# Designing a nanobody against a helix-turn-helix regulator

The target is a helix-turn-helix transcriptional regulator from an Actinomycetes bacterium.

Target sequence: MVQYSTTVDRAFAALADPTRRAVLERLGSGSATISELAEPFGMSLTGMKKHIRLLEEARLVTTEKVGRVRRCMLAPYAFKGISTWLQRLDRFAHVVEQTKGDR

Starting nanobody, numbered sequentially along the chain: QVQLVESGGGLVQAGGSLRLSCAASGSNFSSSVLGWYRQAPGKQRELVAAIPPYGVTNYADSVKGRFTISRDNAKNTVYLQMNSLKPGDTAVYYCNLVEFRGGGNYYYWGQGTQVTVSS

Backbone model:
């Protein structure tokens, strides 16, 4: 049995959480350590590590060791799969606008 | 220039309530994490509550169920509703705003407002 769209499913599941969306927005402003991500949110390091793990599994975030510190950053092409899927939704928006204008 | 102005502090009897407000200017408020910290004499400043632009609010265990943080992005204002106040809640309360830029966290603080809970 082949698993359909496992990567895209994980990306949408990861994005369904408001805290993980806030983390991604922070990483849009540049890389950060786990503590730099957790501190402003009042979150424990353990709690933030769990969010980062889910974001890594969804291929939205990568981590890199820089000296003794692990830095988190947006993965290359992180939103490509989601963006492609959302572009298909534009056809639904186009159909709705045509119907609204036909009145 | 980011500015934070707290209000709503004062003297209250144990069991009472207060609502703190913090008006922000000079920031992208809707994209920032807002928080309340407190510092009692001789103690370190501690987090009371944090409310990100998205995501779940977080509270210190000592205030859970009694305090509620909220934000109004249209008014650039964050609030702390403090119910069932105890003498141990006596502290200076500080508003905090965190902006994210260029890979850094930038923390801004208000002047603080005194909360005194009498027994």
């Amino acid at each position: 049995m082949v698993q359909y769209s496992t990567t895209v499913d994980r990306a949408f599941a990861a994005l369904a959480d408001p805290t993980r969306r806030a983390v991604l927005e922070r990483l849009g402003s540049g890389s950060a350590t786990i503590s730099e991500l957790a501190e402003p949110f009042g979150m424990s390091l353990t709690g933030m590590k769990k969010h980062i793990r889910l974001l890594e599994e969804a291929r939205l975030v990568t981590t890199e060791k820089v000296g003794r510190v692990r830095r988190c950053m947006l993965a290359p092409y992180a939103f490509k799969g989601i963006s492609t899927w959302l572009q298909r939704l534009d056809r639904f928006a186009h159909v709705v606008e045509q119907t609204k204008g036909d009145r | 220039q980011v500015q934070l102005v707290e209000s709503g502090g004062g003297l209250v009897q144990a069991g009472g309530s207060l609502r703190l407000s913090c008006a922000a200017s000079g920031s992208n408020f809707s994209s920032s994490v807002l928080g309340w910290y407190r510092q009692a004499p001789g103690k370190q400043r501690e987090l009371v509550a944090a409310i990100p632009p998205y995501g779940v609010t977080n509270y210190a265990d000592s205030v859970k169920g009694r305090f509620t943080i909220s934000r109004d992005n249209a008014k650039n204002t964050v609030y702390l509703q403090m119910n069932s106040l105890k003498p141990g809640d006596t502290a200076v309360y500080y508003c905090n705003l965190v902006e994210f830029r260029g890979g850094g966290n930038y923390y801004y603080w208000g002047q603080g407002t005194q909360v005194t809970v009498s027994s």

All structures here are computed, so every effect on binding is a prediction and not a measurement.

1. What does G55R+F100E+G102I, spanning CDR2 and CDR3, do to the starting nanobody? It is predicted to weaken binding. Originally F100 rests against target R26, P40 and F41, while both glycines only graze the target. The new design has no reliable pose, so its contacts are unknown. Replacing an aromatic ring with a charge beside proline and phenylalanine plausibly costs hydrophobic packing, though the other swaps may contribute.

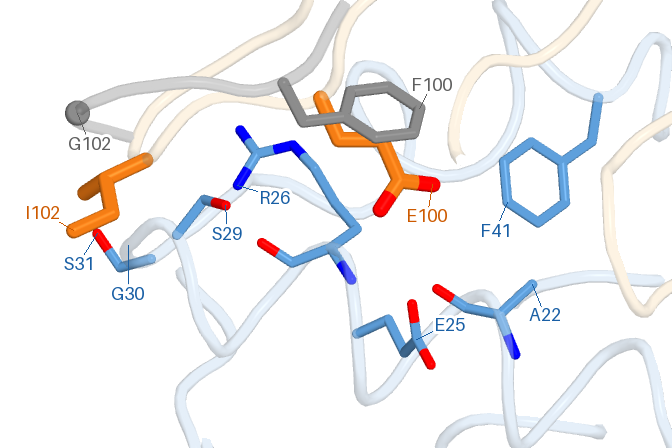
F100E and G102I overlaid on the earlier pose near target R26, S29 and F41, with old side chains gray, new ones orange and target residues blue. Each close-up shows one of several predicted models, with close polar atoms joined by dashes; the text goes by what most predictions agree on, which may be fewer bonds.

2. How does N105E+Y107R in CDR3 compare with the baseline, still the starting sequence? Predicted binding is weaker. N105 hydrogen-bonds to target R26 and the backbone of E36, and Y107 both packs and hydrogen-bonds with target E39. The new charges look complementary to R26 and E39, yet the model cannot place the binder with confidence. Glutamate lacks asparagine's hydrogen-bond donor and may be repelled by the target's nearby acids.

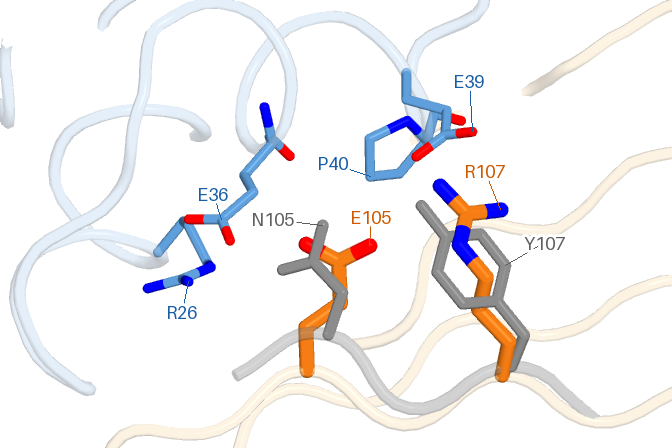
N105E and Y107R overlaid on the earlier pose beside target R26, E36 and E39.

3. What follows from A50F+N58Y in CDR2 together with G103N in CDR3? The design scores below the baseline. A50 touches target F41, N58 hydrogen-bonds to that residue's backbone, and the backbone of G103 bonds to target R26 and S29. No dependable pose remains. Two added rings may crowd the surface around target F41 and G42, but the swaps cannot be judged separately.

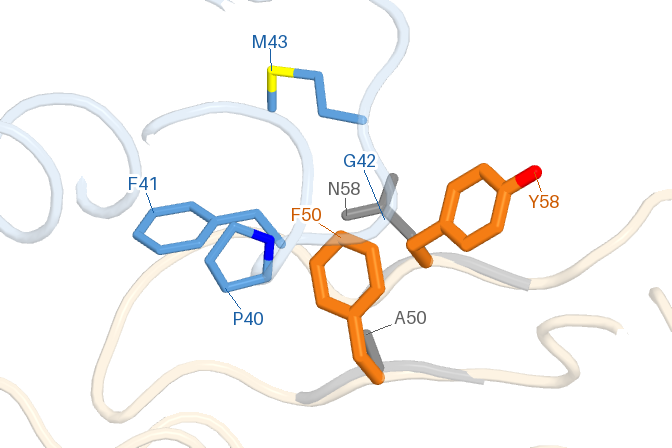
N58Y and A50F overlaid on the earlier pose near target P40, F41 and G42.

4. What is the effect of G55T+F100W? By the model, this design is less likely to bind. Threonine adds a side chain where G55 skims target P18 and T19, and tryptophan enlarges the ring lying on target R26, P40 and F41. Both seem chemically reasonable, and with the pose uncertain, contacts offer no explanation.

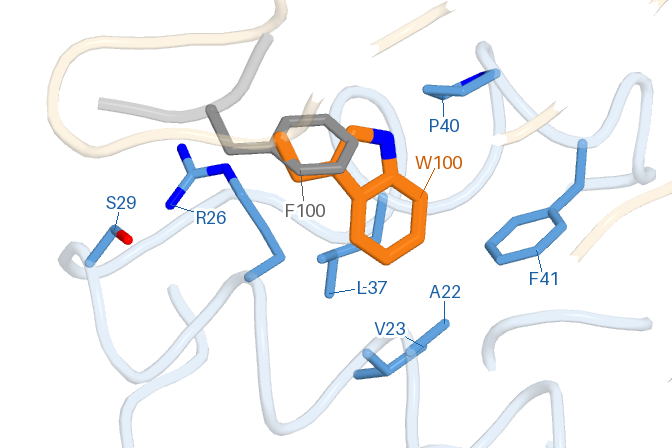
F100W among target R26, P40 and F41.

5. How does F100W fare when paired differently, as F100W+G103S? The pair is predicted to be damaging, and the binder's placement is unresolved. Serine can keep the backbone bonds that G103 makes to target R26 and S29, in principle, but it restricts the loop's shapes. The shared tryptophan is a suspect, though it has not been tested alone.

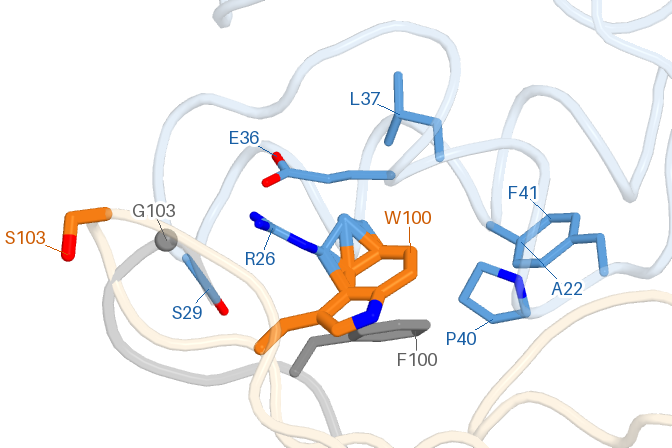
F100W and G103S near target R26, S29 and P40.

6. And V56Y+F100W? Predicted binding is weaker than the baseline's. V56 in CDR2 only brushes target T19, and without a trustworthy pose the tyrosine's contacts are unknown. F100W has now fallen short with three different partners, which suggests that the larger ring fits poorly in the starting background.

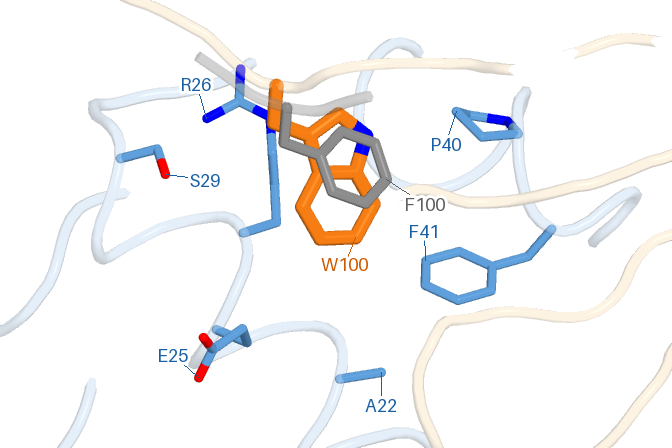
F100W beside target R26, P40 and F41.

7. What happens with V33A+G55T+G103S, one swap in each CDR? The combination is predicted to strengthen binding and becomes the baseline. The smaller A33 keeps contact with target P40 but gives up F41. T55 just reaches target P18, the backbone of S103 now bonds to target R71 instead of R26 and S29, and N105 gains packing against target E36. Trimming position 33 may let the binder settle differently around the target's P40 and F41, although no single swap can take the credit.

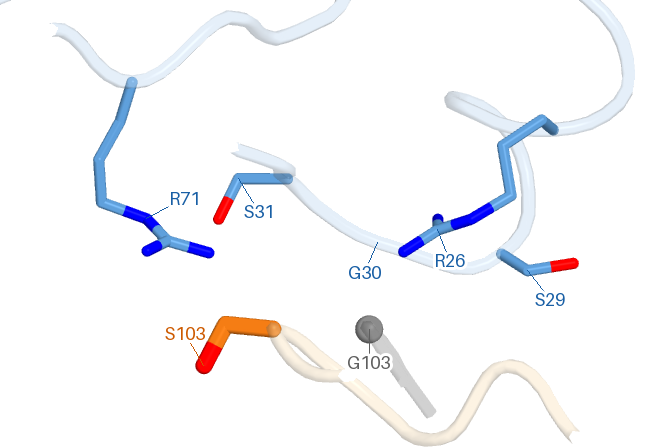
G103S with target R26, S29, S31 and R71.

8. Where does P52Q+N58S in CDR2 stand? It scores below the new baseline. Q52 keeps proline's contact with target F41, reaches A22 and hydrogen-bonds to the backbone of P40. S58 preserves the bond to the target's F41 backbone but no longer packs against G42. Meanwhile, binder A33 and V98 both lose target P40. The added hydrogen bond apparently does not repay the lost packing, and removing proline may also loosen the loop.

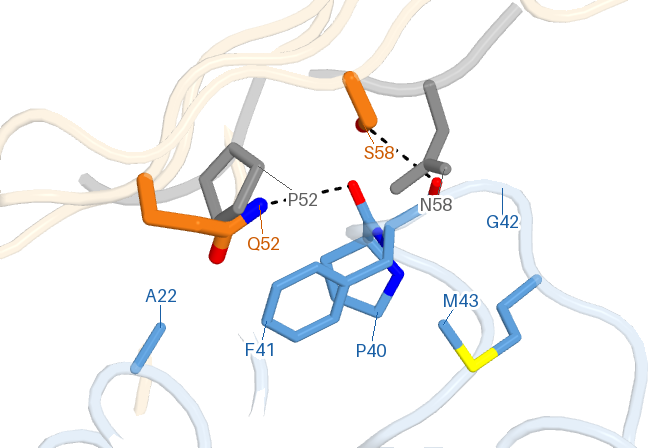
P52Q and N58S near target A22, P40, F41 and G42.

9. What does S103G+N105H do in CDR3? It is predicted to weaken binding greatly, and no convincing pose emerges. Glycine at 103 is compatible with a bound pose in the starting design, so histidine is the likelier problem. Its ring may not reproduce the way N105 bridges target R26 and the E36 backbone, though the loss of serine could matter too.

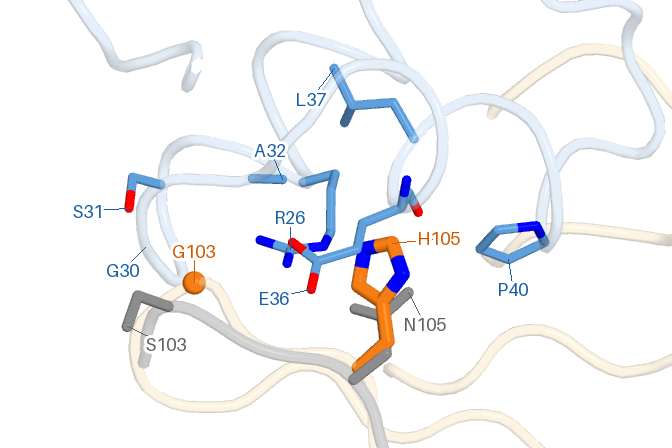
N105H and S103G overlaid on the earlier pose near target R26, S31 and E36.

10. How does the model treat V56I+N58Q, which lengthens two CDR2 side chains by one carbon each? It finds the design far less likely to bind. In the baseline, V56 packs against target P18 and F41, and N58 bonds to the F41 backbone. The new pose is uncertain. Glutamine may overshoot a bond that both asparagine and the shorter serine can make, but isoleucine's role is unresolved.

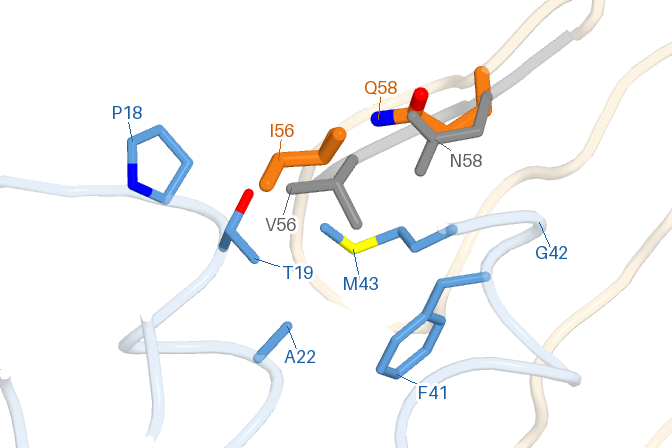
V56I and N58Q near target P18, F41 and G42.

11. What comes of F100W+G104V in CDR3? The pair is predicted to be advantageous and is carried forward. W100 covers target R26 and P40, as F100 does in the baseline, and V104 hardly meets the target. The gains lie nearby: the backbone of G102 bonds to target S29 and G30, and that of S103 to target R26, although N105 loses its packing on target E36. Valine may stiffen the loop in a useful shape. Tryptophan's earlier showings suggest that its value depends on the surrounding residues.

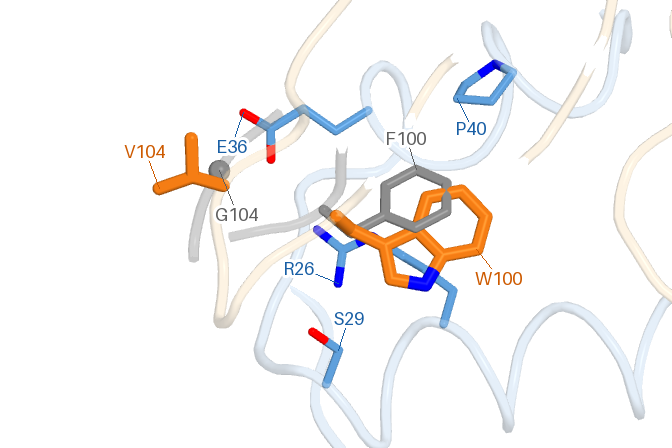
F100W and G104V beside target R26, S29, E36 and P40.

12. How does N58S+S103Q compare? Predicted binding is much weaker, with no reliable pose. In this baseline, S103 sits against target S31 and hydrogen-bonds to both its side chain and its backbone. Glutamine is probably too long for that close fit. N58S retains a pose in design 8, which points toward S103Q here, though the backgrounds differ.

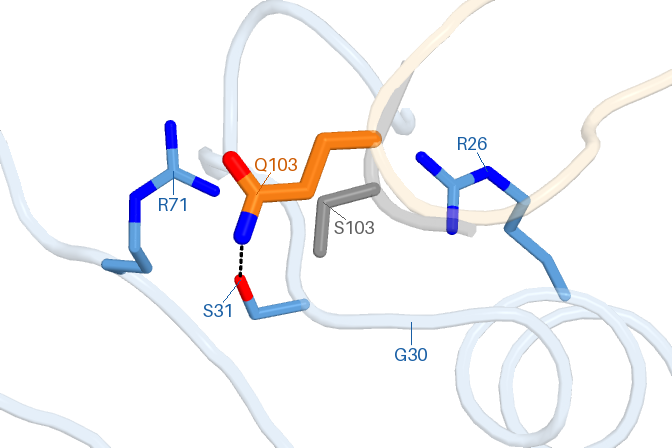
S103Q near target R26, G30, S31 and R71.

13. What does A50R+R101Y, in CDR2 and CDR3, bring? Predicted binding is stronger, making this the baseline. Where A50 barely reaches the target, R50 lies along P40, F41 and G42 and hydrogen-bonds to the backbones of E39 and P40. Arginine suits this helix end, where exposed carbonyls can accept its hydrogen bonds. T55 also gains bonds to target T19 and packing on P18, while V56 loses target P18 and G102 loses its bond to target G30. Y101, like R101, merely grazes target S29, so R50 is the likelier source of the gain.

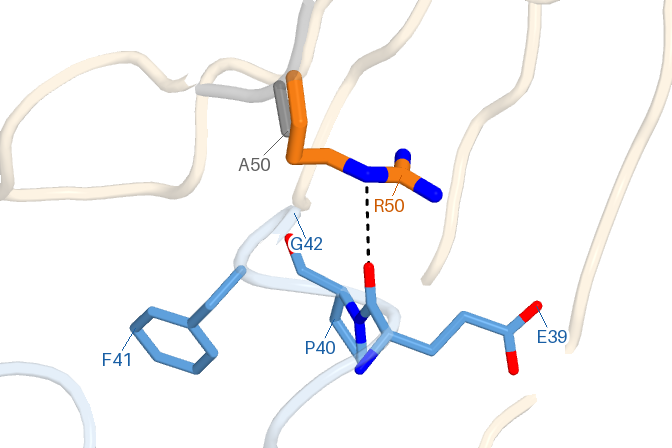
A50R beside target E39, P40, F41 and G42.

14. What if two starting residues return alongside a CDR3 swap, in A33V+R50A+Y107R? The design scores far below the baseline. R107 forms a salt bridge with target E39, and V56 regains target P18. However, A50 cannot make arginine's backbone bonds, V33 shifts from target P40 to F41, and T55 loses a bond to target T19 along with packing on T19 and F41. The salt bridge seems unable to offset these losses.

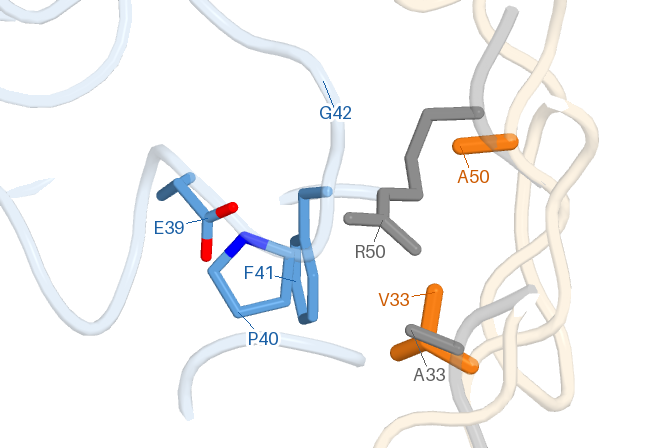
R50A and A33V near target E39, P40, F41 and G42.

15. What is the result of V56Y+T57A in CDR2? It is predicted to strengthen binding, and both swaps are kept. V56 only skims target T19 in the baseline, whereas Y56 packs against target P18, a natural partner for an aromatic ring. Neither residue at 57 makes a lasting target contact, so any effect there is probably indirect. V56Y also appears in the weaker design 6, so background again seems to matter.

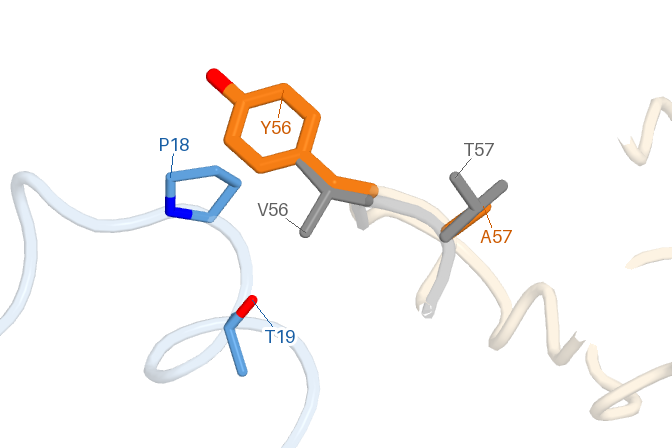
V56Y and T57A near target P18 and T19.

16. How does T55K+S103R+N105H fare? It is predicted to be very damaging, leaving the pose undetermined. All three swaps replace small hydrogen-bonding residues: T55 bonds to target T19, S103 to target S31, and N105 to target R26 and E36. The larger side chains probably cannot keep these close contacts, and arginine at 103 may also be repelled by target R26 and R71.

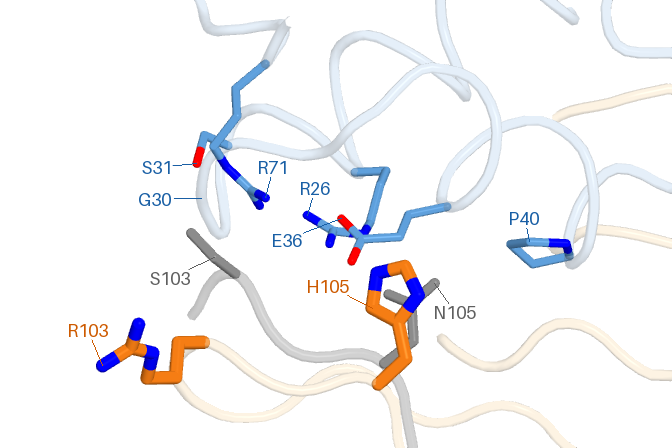
S103R and N105H overlaid on the earlier pose near target R26, S31, E36 and R71.

17. What does Y56K+S103I do? The model makes binding far less likely and gives no firm pose. Lysine removes the ring that rests on target P18, and isoleucine replaces the hydroxyl beside target S31 with a branched hydrocarbon. Either could be responsible, but every design with a residue larger than serine at 103 scores below its baseline.

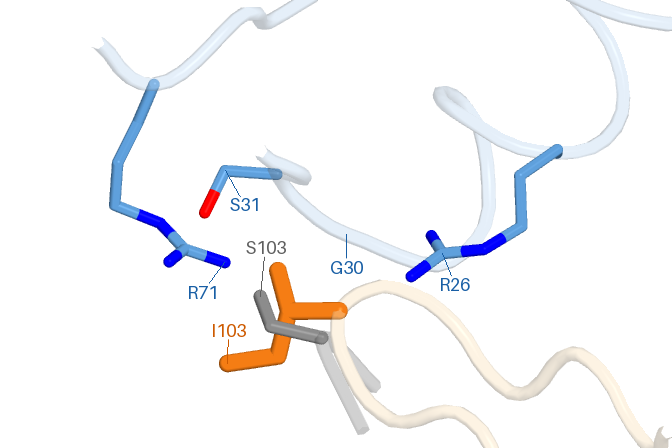
S103I overlaid on the earlier pose near target R26, G30, S31 and R71.

The best overall is design 15, with a confidently modeled interface and much stronger predicted binding than the start. It carries V33A+A50R+G55T+V56Y+T57A+F100W+R101Y+G103S+G104V.

Its sequence: QVQLVESGGGLVQAGGSLRLSCAASGSNFSSSALGWYRQAPGKQRELVARIPPYTYANYADSVKGRFTISRDNAKNTVYLQMNSLKPGDTAVYYCNLVEWYGSVNYYYWGQGTQVTVSS

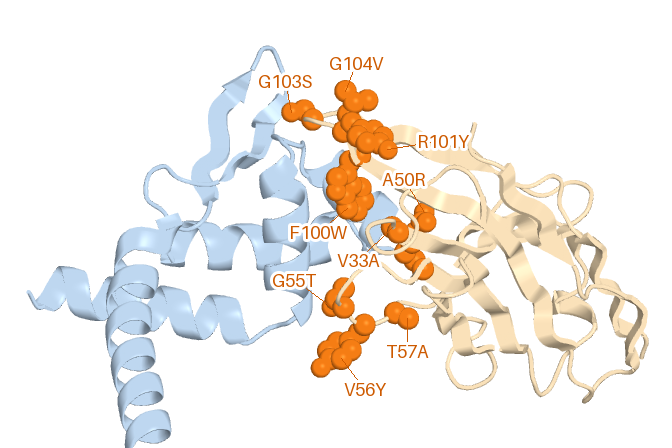
The whole final complex, with the target pale blue, the binder pale orange and the side chains that differ from the start as orange spheres.

What does this target want from a binder? Around target E39 to G42, the predictions favor arginine at binder position 50 and asparagine at 58 to bond with the backbone, with compact nonpolar A33, P52 and V98 against P40 and F41. Along the target helix from P18 to E25, they favor threonine at 55 for packing and hydrogen bonding, flanked by tyrosines at 54 and 56. In CDR3, they favor an aromatic residue at 100 over target R26, a backbone that can bond to target R26 and S29, a small serine at 103 beside target S31, asparagine at 105 bridging target R26 and E36, and tyrosine at 107 against target E39.

The predictions disfavor larger residues at 58 and 103, replacing N105 or P52, and trading the rings at 56, 100 or 107 for charges, even ones that look complementary. Because every swap is tested in combination, these preferences are inferences, and tryptophan at 100 and tyrosine at 56 appear in improved designs only after other positions have changed.